Side-chain changes in a minibinder against a DNA ligase BRCT domain

The target is the BRCT domain of DNA ligase from Persephonella marina.

Target sequence: VVENIFEGKTFVFTGTLSCCSREIAQEIVERLGGHASSSVSRKTSYVVVGENPGSKYRKALSLGVQILDEKQFIEMIKDHIPDDLKDKVH

Starting binder sequence: SLARRIKNLIRRRHRRHARRILRAIRNHPRLRPQLITLYNQALGVYNESLGKLAAAVAAGASDKALGAILNDYNSRGQDVMDDLKEALQ

The two are predicted to dock like this:
Amino acid sequence: VVENIFEGKTFVFTGTLSCCSREIAQEIVERLGGHASSSVSRKTSYVVVGENPGSKYRKALSLGVQILDEKQFIEMIKDHIPDDLKDKVH
Amino acid sequence: SLARRIKNLIRRRHRRHARRILRAIRNHPRLRPQLITLYNQALGVYNESLGKLAAAVAAGASDKALGAILNDYNSRGQDVMDDLKEALQ
């Protein structure tokens, strides 16, 4: 891993991202040293909330896990997107 | 056509998701009300996505717009399946 900006961080995604598929977003998180998980826990670092989110959004609120909207997520990754994935993000 | 390919992907993925939820209902009778809710949520996402696709085709929507419909289906469907996984823990 060339960049580890998300070392020790766990991300959960819910709802629909417009910038890319969820799979690409999760791949970016993993390539940057983080972990993408399917469930929210107190150990979750960030829940990224797209449009029409499911129950994981409410769980993040109840557990006090930090919420990122899509713009905030893109801002975190924009200068770190692996070259081979850049054409899959807009 | 791209629309036909997207329709077939959505159908196949929905069939797979529905089978998994129905199997869970059989294997976990105590969770039946919760699991039936998930089944109905998956069906709802499926029907809404097919409706959006049909409307987009009728409107002459771009390939980008058709791809966004598939992306939305995949995201919302995965949320239901993540809830299934959580319920079965």

All structures and binding outcomes described here are computed, and none has been measured.

The first design makes the changes D72→T and Q78→V in the binder's third helix, and it ranks far below the start. D72 originally rests against target T16 and hydrogen bonds to it, while Q78 only grazes target R22. The new complex is too uncertain to interpret, but both replacements branch at the beta carbon, which may suit the helix poorly.

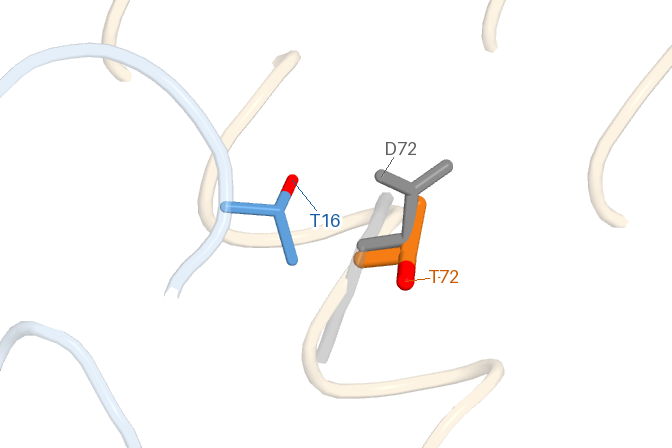
D72→T beside target T16, with the old side chain gray, the new one orange and target residues blue. These views use one predicted model apiece and draw its polar contacts as dashes; the text counts only contacts that most of the models share.

With R76→M and E86→K, the modelled interaction gets much weaker. R76 hardly reaches target T16, but E86 forms a salt bridge with target K59. A lysine there would face another positive charge, so repulsion is plausible, though no reliable structure confirms it.

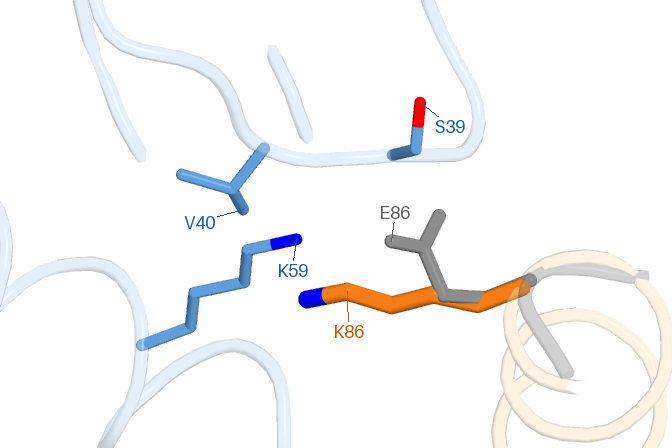
E86→K overlaid on the earlier pose, with target S39, V40 and K59.

Pairing D72→Q with E86→V comes out behind the start in the prediction. Q72 loses the hydrogen bond to target T16 and merely brushes target T16 and N52. V86 cannot pair with the charge of target K59 and only skims target S39. Either lost polar contact could explain the decline.

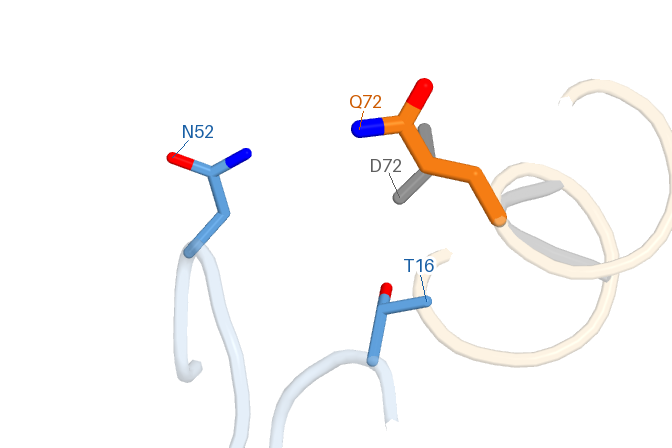
D72→Q with target T16 and N52.

Next, D72→V and D79→E are predicted to be very damaging. In the starting complex, D79 sits against target T14, hydrogen bonds to it and to the backbone of target G15, and forms salt bridges with target R22 and K56. Glutamate keeps the charge but may be too long for this network, while valine cannot keep the hydrogen bond to target T16. The variant's own placement is uncertain.

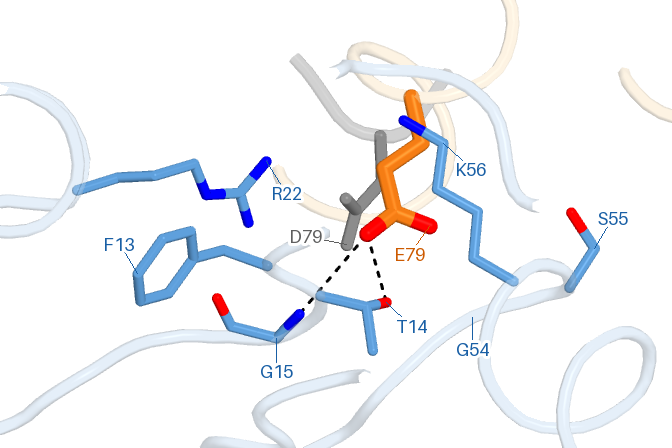
D79→E among target T14, G15, R22 and K56.

A design carrying D72→N and Q78→D ranks lower than the start. N72 still hydrogen bonds to target T16, though it no longer nestles against it. D78, like the glutamine before it, only grazes target R22, so placing an acid near this arginine yields no salt bridge.

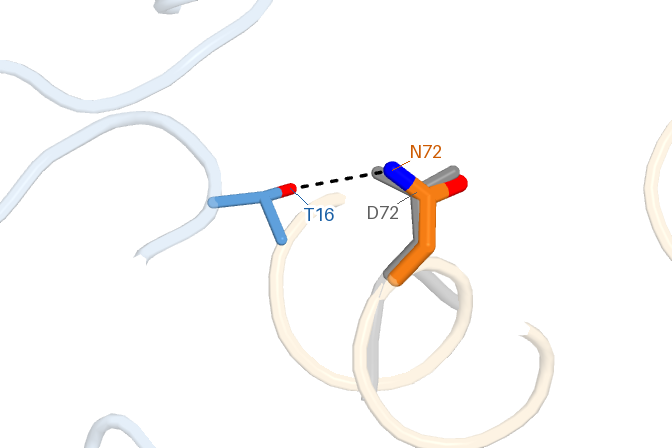
D72→N next to target T16.

D82→S together with K85→Y leaves the modelled interaction far weaker. D82 forms salt bridges with target R22 and K56 and lies against target S38 and K56, whereas K85 has only a glancing contact with that serine. The new contacts cannot be trusted, but a short, neutral serine could not supply those salt bridges.

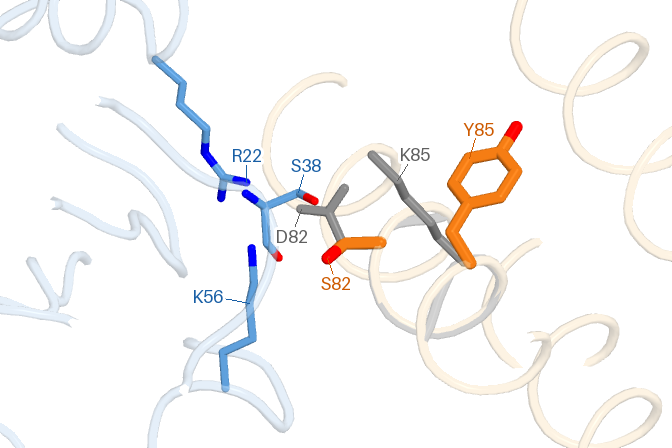
D82→S and K85→Y overlaid on the earlier pose, with target R22, S38 and K56.

The combination of R76→L and D79→T falls far behind in the prediction, without a dependable binding arrangement. R76 has little contact to lose. Threonine at 79 can still form hydrogen bonds, but it lacks the charge that pairs with target R22 and K56, which is probably the greater cost.

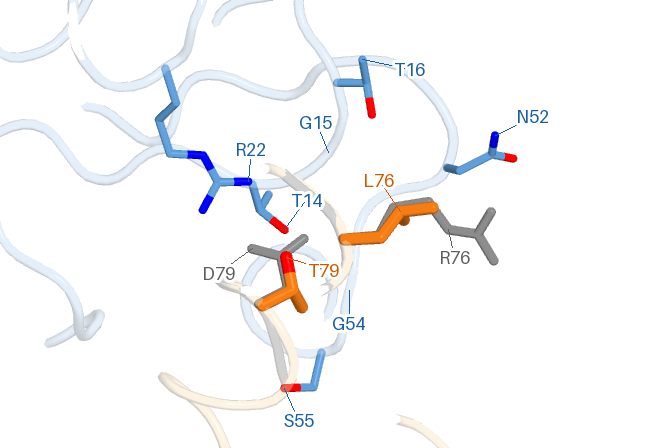
R76→L and D79→T overlaid on the earlier pose, near target T14, G15, T16 and R22.

With D72→S and S75→N, the design ranks much lower. S75 fits against target T16 and makes a backbone-mediated hydrogen bond with target R22, so the helix runs close to the target here. The larger asparagine may crowd that spot, although the uncertain structure and the accompanying change leave this open.

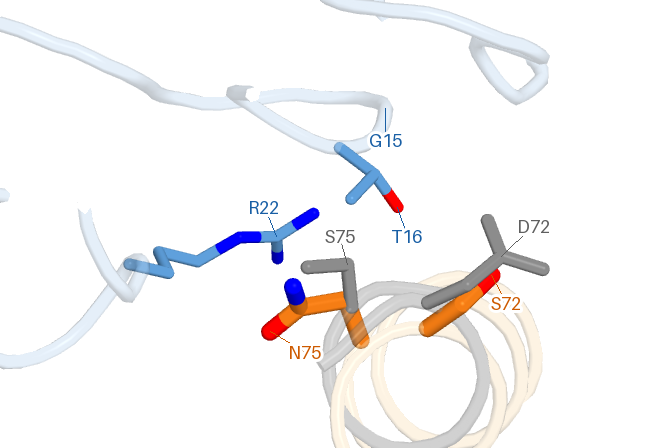
D72→S and S75→N with target G15, T16 and R22.

D79→I and E86→N are predicted to be severely damaging. Both remove acids that pair with the target's basic residues, R22 and K56 for the first and K59 for the second. No clear complex emerges, but isoleucine would also put a nonpolar side chain where target T14 and G15 had a hydrogen-bonding partner.

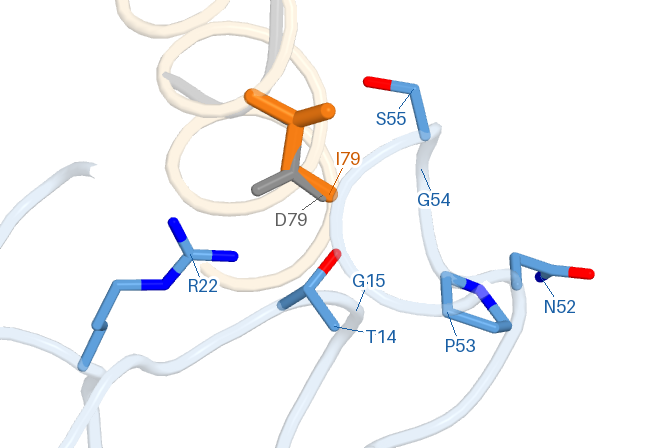
D79→I overlaid on the earlier pose, near target T14, G15, R22 and G54.

Introducing S75→R and Q89→M greatly weakens the modelled interaction and leaves the binder's position in doubt. Q89, at the binder's end, has no lasting target contact. Arginine at 75 seems the likelier problem, since it brings bulk against target T16 and positive charge near target R22.

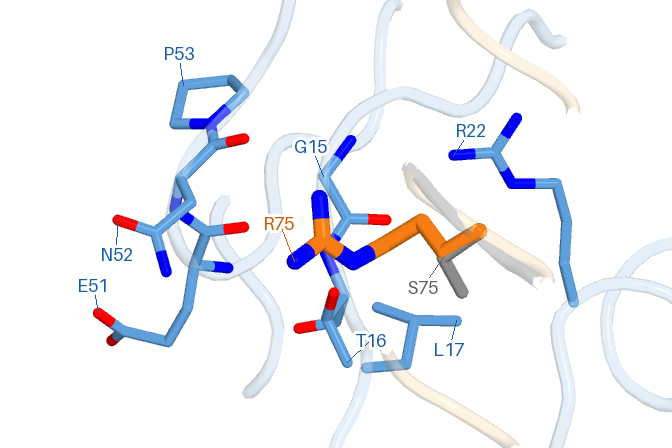
S75→R overlaid on the earlier pose, near target T16, L17, R22 and N52.

The next design combines D72→S with G77→A and comes out ahead in the prediction. S72 gives up the hydrogen bond to target T16, keeping only a light touch, and position 77 has no steady target contact before or after. Elsewhere, binder D79 now rests against target G54. Alanine favors a helix more than glycine does and may steady this segment, though neither change is tested alone. Both are carried forward in the best design so far.

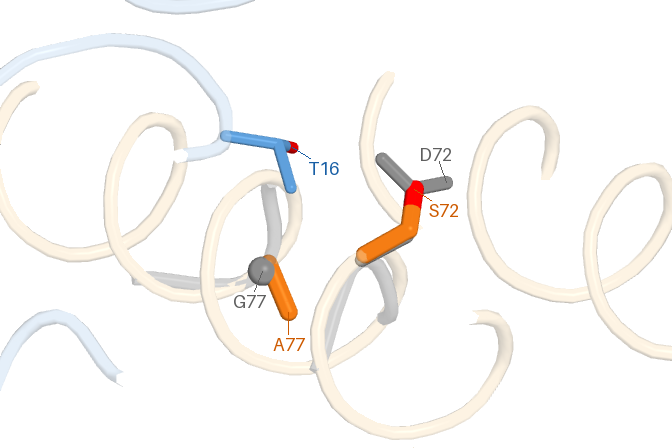
D72→S and G77→A, shown with target T16.

Adding L9→K and M81→L gives a design that ranks lower than the best design so far. Neither position, in the first and third helices respectively, engages the target before or after, yet binder D79 loses its contact with target G54. A shift in the binder's internal packing could be responsible.

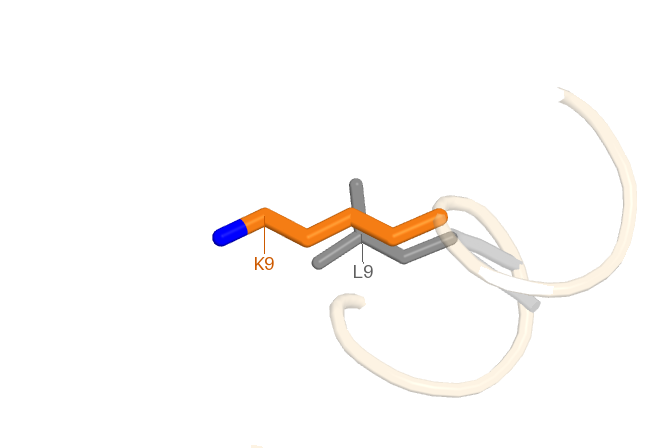
L9→K, with no target residue near enough to draw.

D79→N with K85→Q is predicted to be highly damaging, and the resulting geometry is unreliable. K85 only brushes target S38. Asparagine nearly matches aspartate in shape but is neutral, which suggests that the salt bridges from D79 to target R22 and K56 matter beyond simple fit.

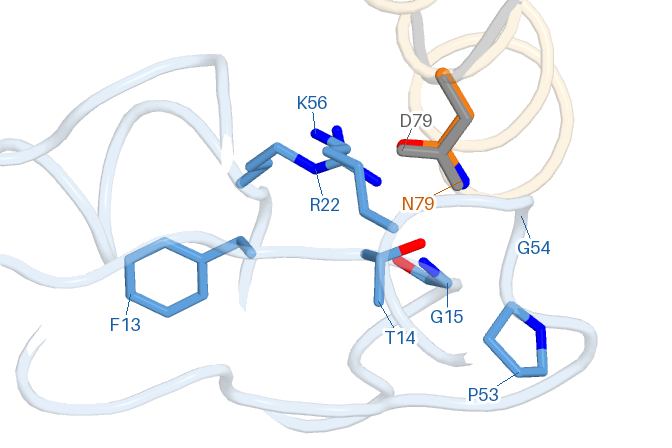
D79→N overlaid on the earlier pose, with target T14, G15, R22 and K56.

After N71→D and S72→R, the modelled interaction is much weaker. N71 hydrogen bonds to the backbone of target L17, and if its amide is the donor, aspartate cannot substitute. Arginine may also be too large beside target T16, which S72 scarcely reaches. The model offers no firm structure to settle the matter.

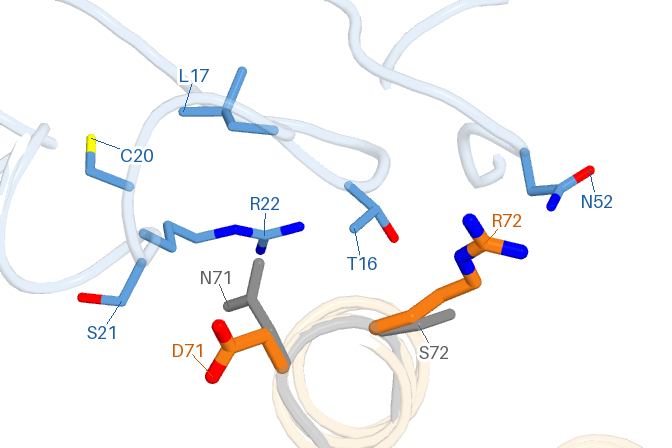
N71→D and S72→R overlaid on the earlier pose, near target T16, L17 and R22.

L50→M in the second helix and V80→I in the third are predicted to be tolerated, ranking about level with the best design so far. Both exchange similar hydrophobic side chains at positions that make no consistent target contact in either form. The pair is not kept.

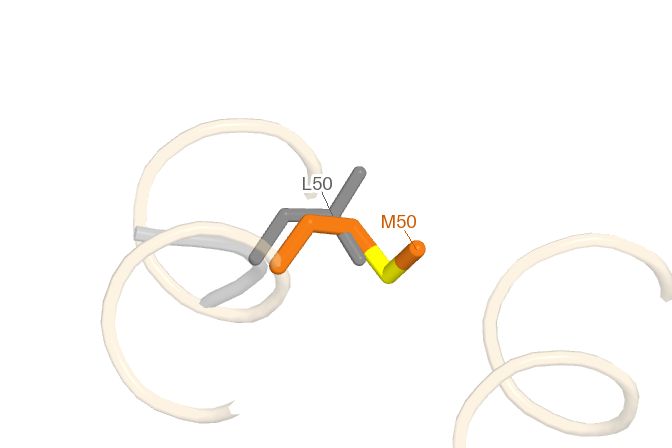
L50→M, with no target residue in drawing range.

I36→A in the second helix, together with V80→I, ranks far higher, and both changes are kept. Neither the old nor the new residues hold a contact with the target, so the contacts do not explain the gain. Since V80→I makes little difference alongside L50→M, the cause may be I36→A or the two acting together, perhaps through the way the helices pack.

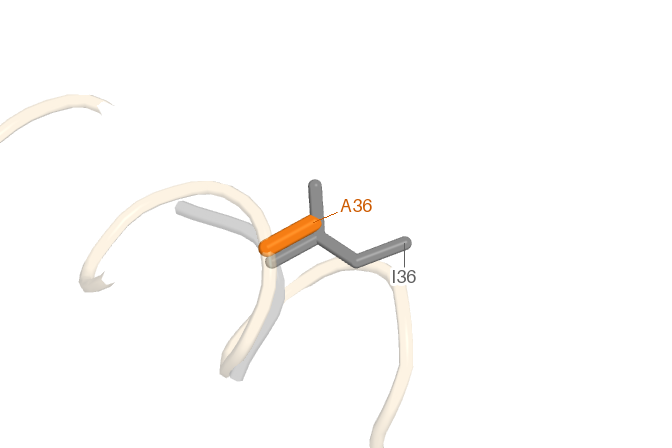
I36→A, with no target residue close enough to show.

On this new background, S72→L and D79→N come out far behind in the prediction, with no trustworthy placement. S72 has only a marginal contact with target T16 to lose. Asparagine at 79 again removes the charge facing target R22 and K56, and the repeated drop with a different partner change points toward that loss.

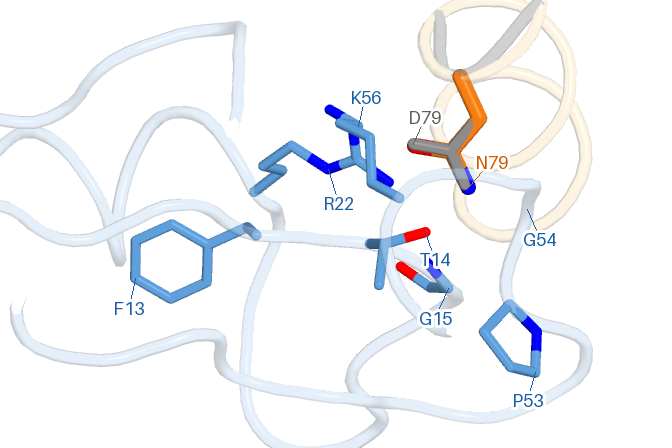
D79→N overlaid on the earlier pose, among target T14, R22, G54 and K56.

The best design overall carries I36→A, D72→S, G77→A and V80→I. It ranks far above the start, and its interface is predicted with confidence.

Final binder sequence: SLARRIKNLIRRRHRRHARRILRAIRNHPRLRPQLATLYNQALGVYNESLGKLAAAVAAGASDKALGAILNSYNSRAQDIMDDLKEALQ

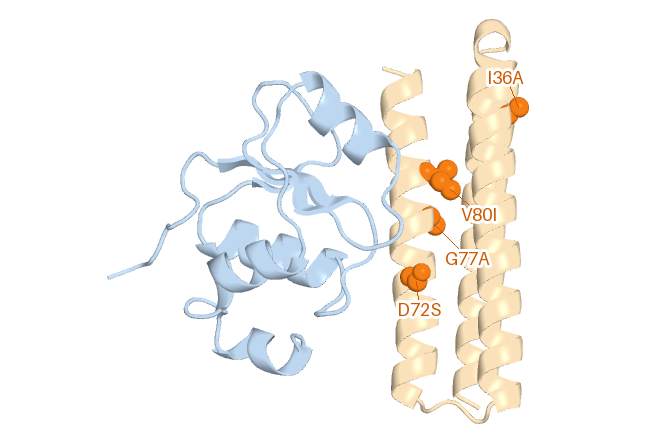
The whole final complex, with the target pale blue, the binder pale orange and side chains that differ from the start as orange spheres.

Against this target, the predictions favor a helix that presents acidic side chains to a basic, polar surface. Binder D79 is central, meeting target T14, G15, G54, R22 and K56. Every design that replaces it ranks far lower, even with glutamate or asparagine, suggesting that both length and charge count. Binder D82 also pairs with target R22 and K56, binder E86 pairs with target K59, and binder D83, never varied, hydrogen bonds to target S55.

The predictions also favor keeping an amide at binder position 71 for the backbone of target L17, and a small serine at 75 against target T16. Position 72 can do without its hydrogen bond, at least as serine accompanied by A77. Because the changes all come in pairs, these assignments remain inferences, but they argue against neutralizing or reversing the salt-bridging acids and against adding bulk at 75. Both predicted gains preserve this binding face and include changes away from it, where alanine at 36 and 77 and isoleucine at 80 may help support the helix.